# Mutating a nanobody against a winged helix-turn-helix protein

The target was a winged helix-turn-helix domain-containing protein from Fusobacteriales, possibly a single domain of it: MKYSFEKTGAAAGKVWNYLNENGATGIKAMVDNSELKKDEVLLALGWLFREEKIGSEKKGRTIVFFLK

The starting binder was a nanobody (VHH) of 119 residues: QVQLVESGGGLVQPGGSLRLSCAASGSFSDISLIGWYRQAPGEQRESVASMTSSGATEYADSVKGRFTISRDNAKNTVALQMNSLKPEDTAVYYCHANVFSSRRFGEYWGQGTQVTVSS

Here is the predicted structure of the unmutated complex.
Amino acid sequence: MKYSFEKTGAAAGKVWNYLNENGATGIKAMVDNSELKKDEVLLALGWLFREEKIGSEKKGRTIVFFLK
Amino acid sequence: QVQLVESGGGLVQPGGSLRLSCAASGSFSDISLIGWYRQAPGEQRESVASMTSSGATEYADSVKGRFTISRDNAKNTVALQMNSLKPEDTAVYYCHANVFSSRRFGEYWGQGTQVTVSS
């Protein structure tokens, strides 16, 4: 599988839309409820962090991500 | 919403140069990724060059060193300078952008511009 700006950017869009529809959530929920594999979710989150579109916070034992 | 309009295609001899331009217009907050794809008859559309919002660039191996993507933020345009053109570069070239809007993250495509490299 080749990683690229276009694949990672598309995954970032999918994760952004998921957060917009579902609110703050963790990586497991993103993986379980999307067509994305875990590595694609992680890359998408990095992309969204770099673009300053998301934040994170600790919620109990887990970390959730939310749209800024 | 967002419109992408390409220009600059045409017929050129091998070894020649062309400069494509893509103008983005409409209602949007950010362009996250913008770039160029191409498609030859009977083939799949492939990424040629792209640029992130921070200015990082990526090129297909087949065009690296010959093509240069650049962006003019003041005019919301992106250009593709194509040098040392080969017959294998013959294709329809499409502008493509990933764009944030107030309600979603979306992808947009231009109509395409034909580039033909032939003697």

The site was largely helical. Nanobody residues L33, T52, A56 and E58 surrounded target F5, while Y37 and S47 met target E6. In CDR1, S32 hydrogen-bonded to target W47 and E51, and D30 formed a salt bridge with target K53. In CDR3, F100 lay against target W16, L48 and K53, R103 reached target N20, and F105 covered target G13.

Residues belong to the nanobody unless marked as the target's, and numbering is sequential rather than by an antibody scheme. All structures and outcomes were computational predictions, judged at the interface rather than measured. Each mutant was built on and compared with the reference, the best design up to that point.

1. Owing to F100P, the modelled complex weakened greatly. No reliable binding arrangement was found. Proline removed the ring that had rested on target W16, L48 and K53, and may also have distorted CDR3.

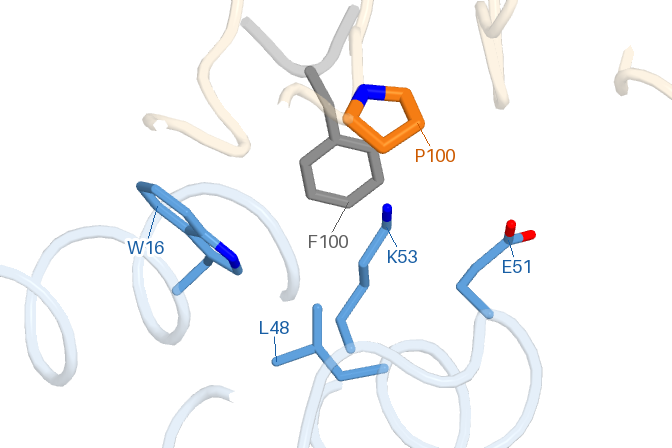
F100P is shown with target W16, L48, E51 and K53, with the old side chain gray, the new one orange and target residues blue. These views use one predicted model apiece and draw its polar contacts as dashes; only those that persist from model to model count as bonds in the text.

2. The F100Y change greatly helped predicted binding. The ring stayed against target W16 and K53, left target L48 and gained packing and a hydrogen bond with target E51, while T52 reached target W47. A hydroxyl probably suited this spot because it could donate to the carboxylate. This mutant became the reference.

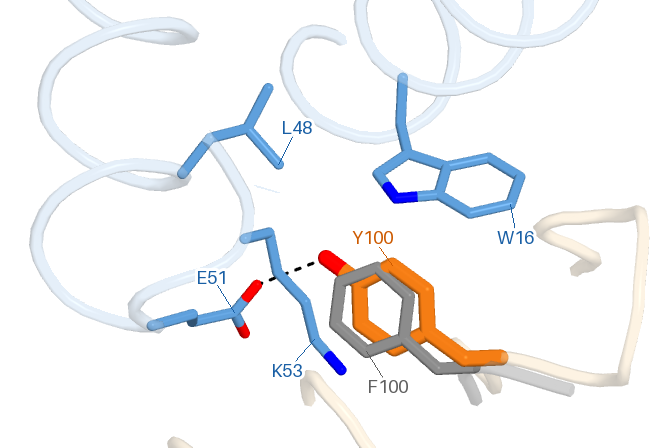
F100Y is shown with target W16, L48, E51 and K53.

3. The D30Y/L33N mutant was expected to bind far less tightly than the reference. It could not be placed reliably on the target. The cause could have been losing the charge paired with target K53, putting a polar amide against target F5 and W47, or both.

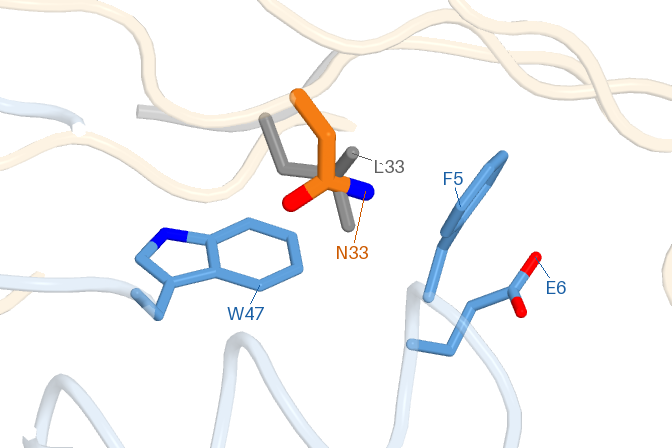
L33N is shown with target F5, E6 and W47.

4. With S32V/F105D, the computed complex became much weaker. Valine touched target G9 and W47 but lacked serine's hydrogen bonds to target W47 and E51. Aspartate made no lasting contact where F105 had met target G13 and N17. New hydrogen bonding from S54 to target E51 apparently did not compensate.

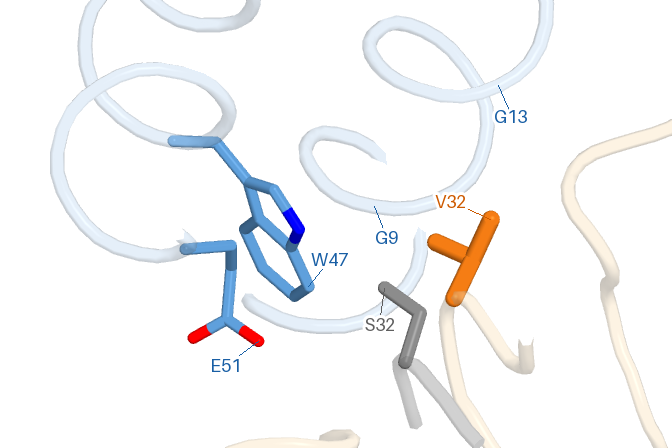
S32V is shown with target G9, G13, W47 and E51.

5. The Y100F/F105H change severely hurt predicted binding. Histidine preserved the contacts with target G13 and N17, but position 100 lost its hydrogen bond to target E51, and S32 lost its own to target W47 and E51. This suggested that the missing hydroxyl mattered, although histidine may have contributed.

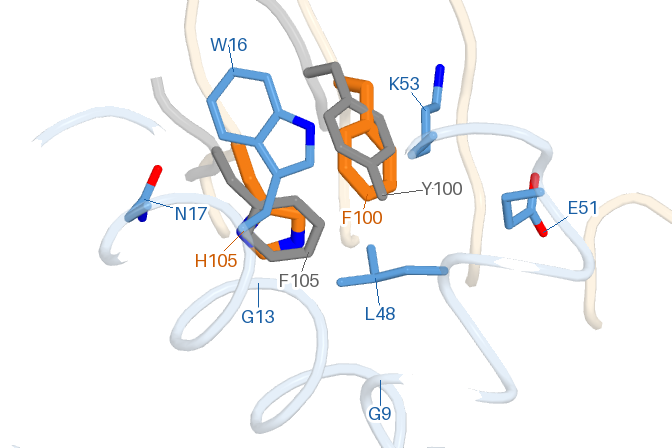
Y100F/F105H is shown with target G13, W16, N17, E51 and K53.

6. The A56I mutant was predicted to bind much less tightly than the reference. This CDR2 position still touched target F5, while L33 lost contact with target E6. The contacts explained little, though isoleucine's branching next to the backbone may have fitted poorly.

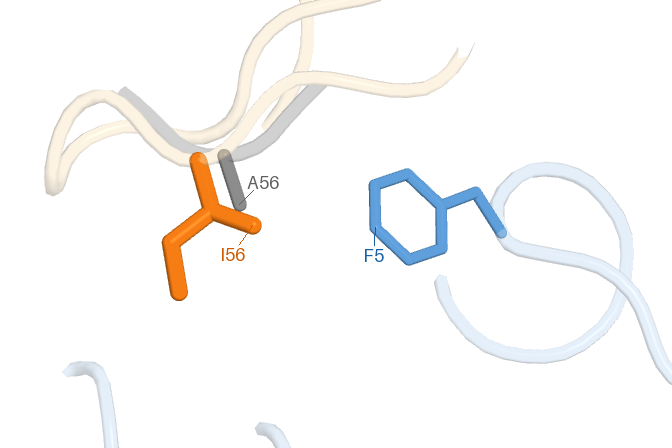
A56I is shown with target F5.

7. Owing to T52N, the modelled complex weakened sharply. Threonine had touched both target F5 and W47, whereas asparagine reached only the tryptophan. Its polar amide was probably a poorer partner for these rings than threonine's methyl group.

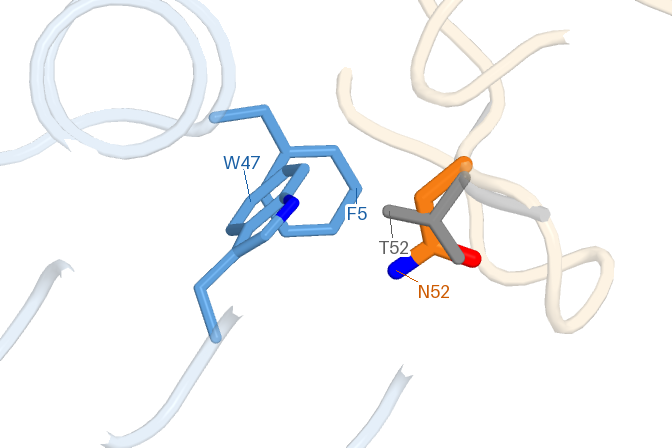
T52N is shown with target F5 and W47.

8. The L33A/S50R change hurt predicted binding. Arginine replaced serine's hydrogen bond to target E6 with a salt bridge and leaned on target F5. Alanine, however, kept only target F5, giving up leucine's contacts with target E6 and W47. Lost packing, here and at T52 and A56, may have outweighed the new charge pair.

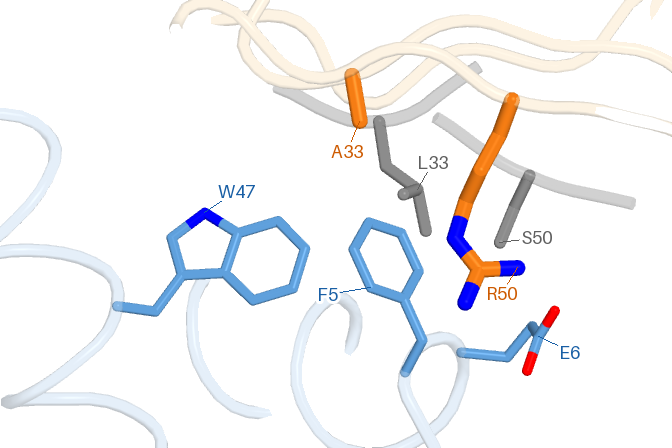
L33A/S50R is shown with target F5, E6 and W47.

9. The T52I/Y100F mutant was expected to bind far more weakly than the reference. Isoleucine retained the contacts with target F5 and W47, while position 100 lost its packing against target W16 and its hydrogen bond to target E51. The cost of each mutation could not be separated.

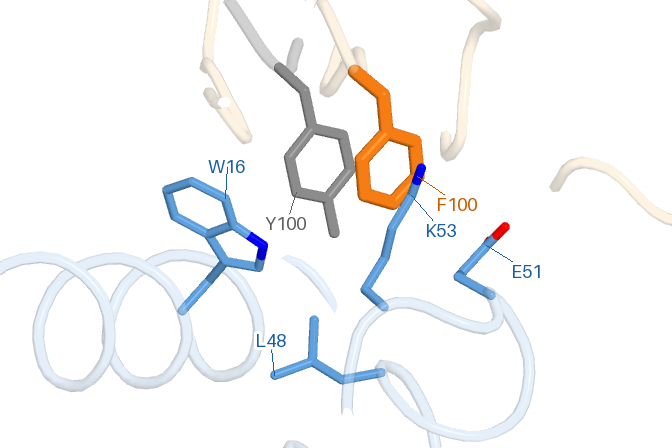
Y100F is shown with target W16, L48, E51 and K53.

10. With R103G, the computed complex stayed about as strong as before. The hydrogen bond to target N20 came from the backbone and survived in glycine, which probably explained why the side chain was dispensable. The reference kept R103.

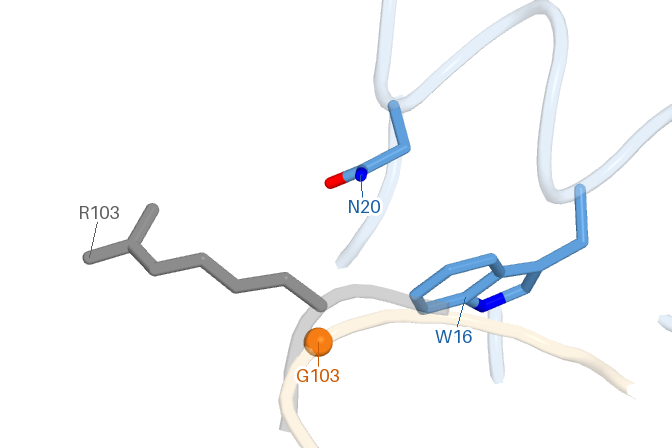
R103G is shown with target W16 and N20.

11. The T52V/E58I change badly hurt predicted binding. Both new side chains still touched target F5, but isoleucine could not reproduce glutamate's hydrogen bond to that residue's backbone. L33 and S50 also lost hold of target E6. Nonpolar contact alone seemed insufficient in this region.

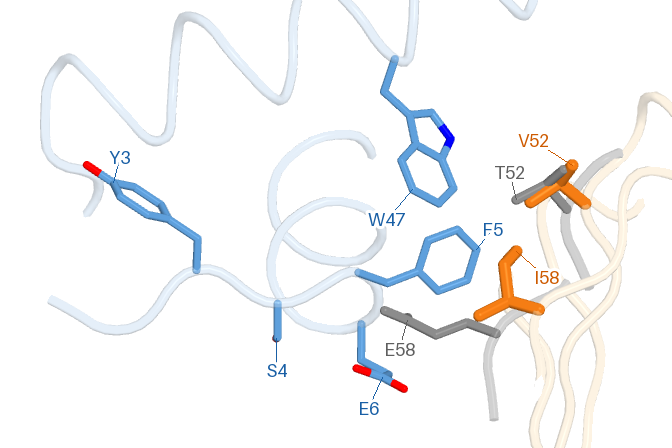
T52V/E58I is shown with target Y3, S4, F5, E6 and W47.

12. The D30Y/S50T mutant was predicted to bind much less tightly than the reference. Tyrosine lay against target E51 and K53 without aspartate's salt bridge, and threonine only grazed target F5, lacking serine's bond to target E6. S32 lost its hydrogen bonds too, so the damage plausibly came from several polar losses.

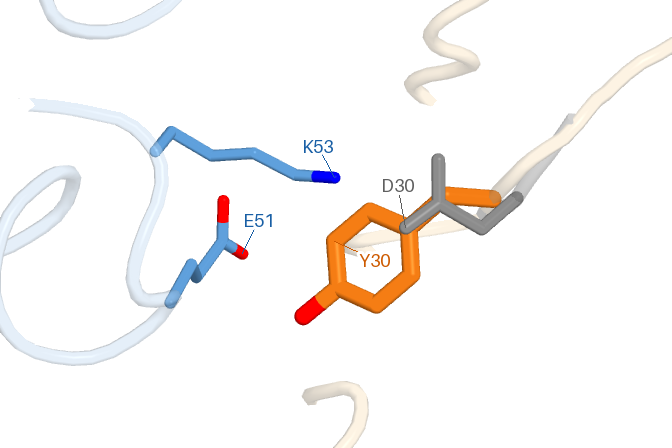
D30Y is shown with target E51 and K53.

13. Owing to T57F/Y100D, the modelled complex weakened greatly. No dependable placement emerged. T57 had only brushed target F5, whereas Y100 had been closely engaged. Replacing its ring with a negative charge near target E51 was a likely cause, though not an isolated one.

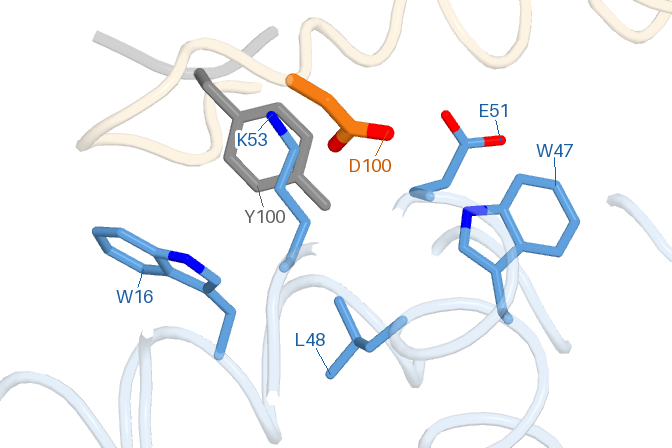
Y100D is shown with target W16, W47, L48, E51 and K53.

14. The E58K change severely hurt predicted binding. Lysine turned a like-charge approach to target E6 into a salt bridge, but gave up the hydrogen bond to the backbone of target F5. L33, Y37 and S50 also lost their contacts with target E6. That network was apparently worth more than the charge pair.

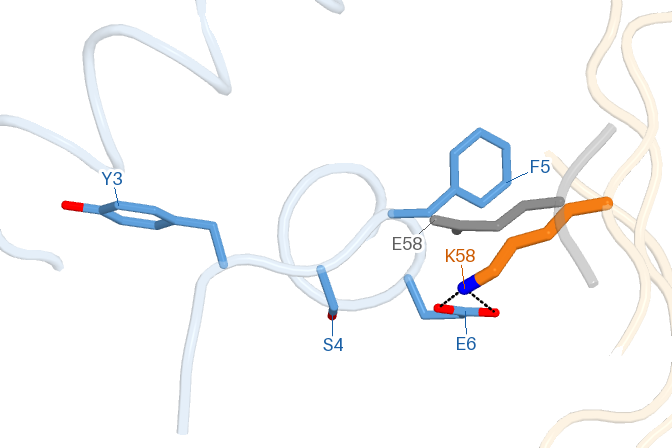
E58K is shown with target Y3, S4, F5 and E6.

15. The N98F/S101L mutant was expected to bind more tightly than the reference. In CDR3, asparagine had scarcely reached target G9 and A10, whereas phenylalanine packed against both and against target E6. Such small helix residues probably left room for a ring. L101 only brushed target W16, where serine had made no lasting contact, and S53 gained a hydrogen bond to target E51. Neither mutation was tested alone, and both entered the reference.

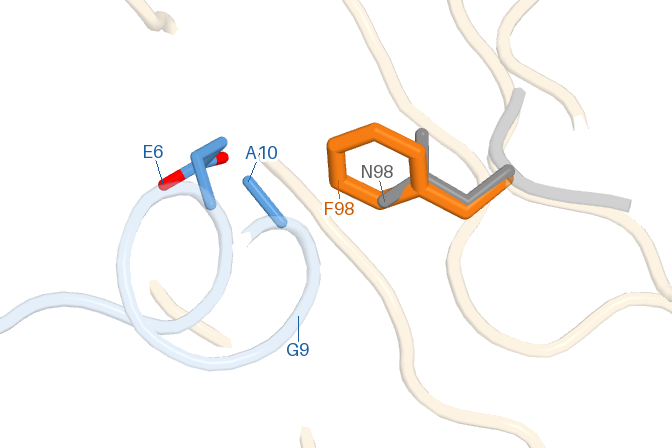
N98F is shown with target E6, G9 and A10.

16. With Y100F alone, the computed complex became far weaker. The ring still touched target W16, L48, E51 and K53, but the hydrogen bond to target E51 disappeared, as did the contact of T52 with target W47. Because only the hydroxyl had been removed, this mutant isolated its importance.

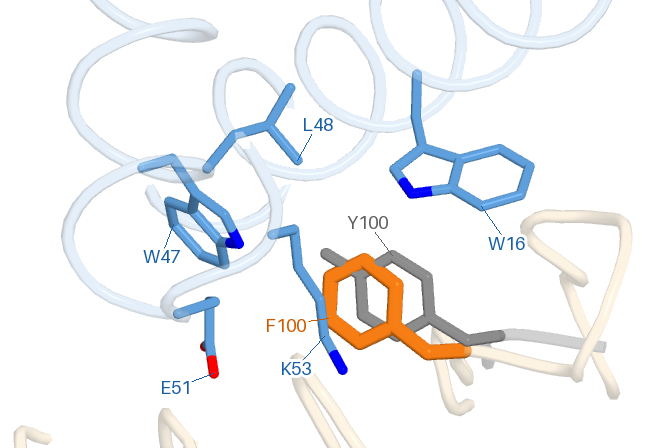
Y100F is shown with target W16, W47, L48, E51 and K53.

17. The A56L/R103K change was roughly neutral for predicted binding and was not kept. Leucine maintained contact with target F5, and lysine maintained the backbone bond to target N20. Set beside A56I, this suggested that shape mattered more than size at position 56.

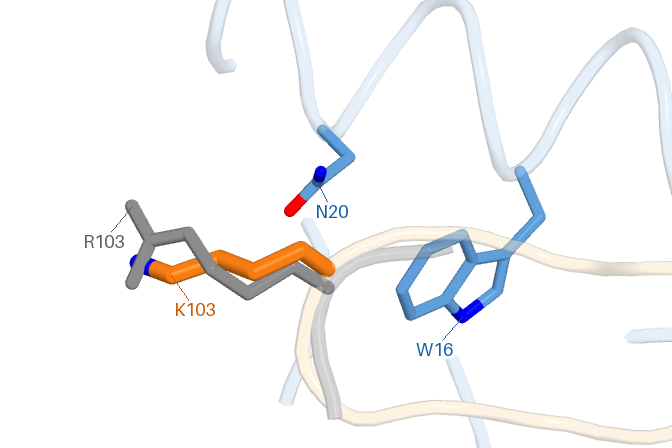
R103K is shown with target W16 and N20.

18. The S54Y/R103K mutant was predicted to bind more tightly than the reference. In CDR2, tyrosine packed against target R50, which serine had hardly reached, although S53 lost its bond to target E51. K103 kept the backbone bond to target N20. Aromatic rings pair well with arginine, making S54Y the likelier contributor, but it was not tested alone. Both mutations were carried forward.

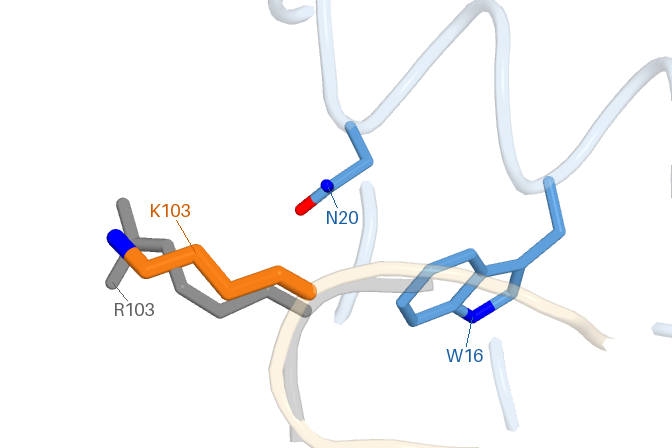
R103K is shown with target W16 and N20.

19. Owing to L33M/Y100F, the modelled complex weakened sharply. Methionine preserved leucine's contacts with target F5, E6 and W47, while position 100 again lost its hydrogen bond to target E51. Since Y100F had been very costly alone, methionine's own effect remained unclear.

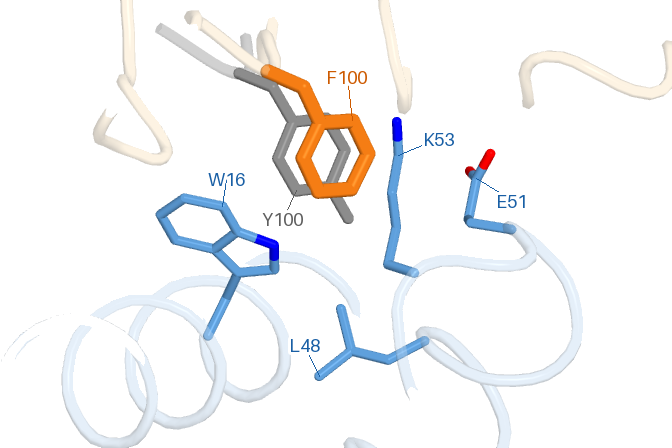
Y100F is shown with target W16, L48, E51 and K53.

The best design was mutant 18, which carried S54Y/N98F/F100Y/S101L/R103K, had a confidently modelled interface and was predicted to bind far better than the starting nanobody: QVQLVESGGGLVQPGGSLRLSCAASGSFSDISLIGWYRQAPGEQRESVASMTSYGATEYADSVKGRFTISRDNAKNTVALQMNSLKPEDTAVYYCHAFVYLSKRFGEYWGQGTQVTVSS

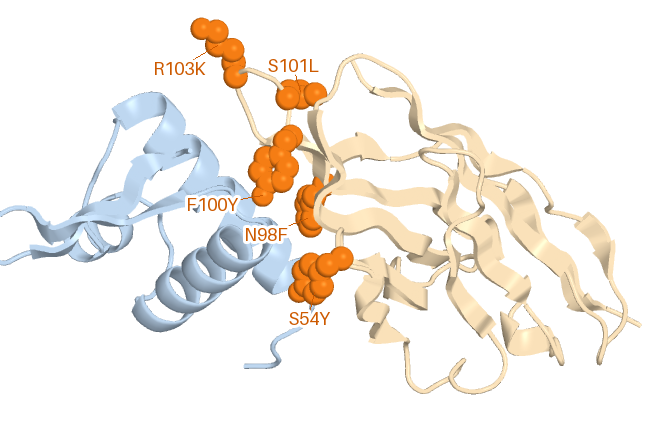
The final complex is shown with the target pale blue, the nanobody pale orange and the side chains that differ from the start as orange spheres.

The predictions most clearly favored tyrosine at position 100, with its ring against target W16 and K53 and its hydroxyl bonded to target E51. They also favored designs with aromatic side chains at 98, over target G9 and A10, and at 54, against target R50, although each arrived with a second mutation. Around target F5 and W47 they favored keeping the packing of L33 and T52, along with glutamate at 58 to bond to the target backbone. Evidence from paired mutations supported an acid at 30 for target K53, serines at 32 and 50 for hydrogen bonding, and a ring at 105 over target G13. Position 103 bonded through its backbone and tolerated change.

The predictions disfavored proline or phenylalanine at 100, asparagine at 52, isoleucine at 56 and lysine at 58, as well as double mutants that made position 33 small or polar or placed aspartate at 100 or 105. New salt bridges to target E6 brought no net predicted benefit when the surrounding packing and hydrogen bonds were lost.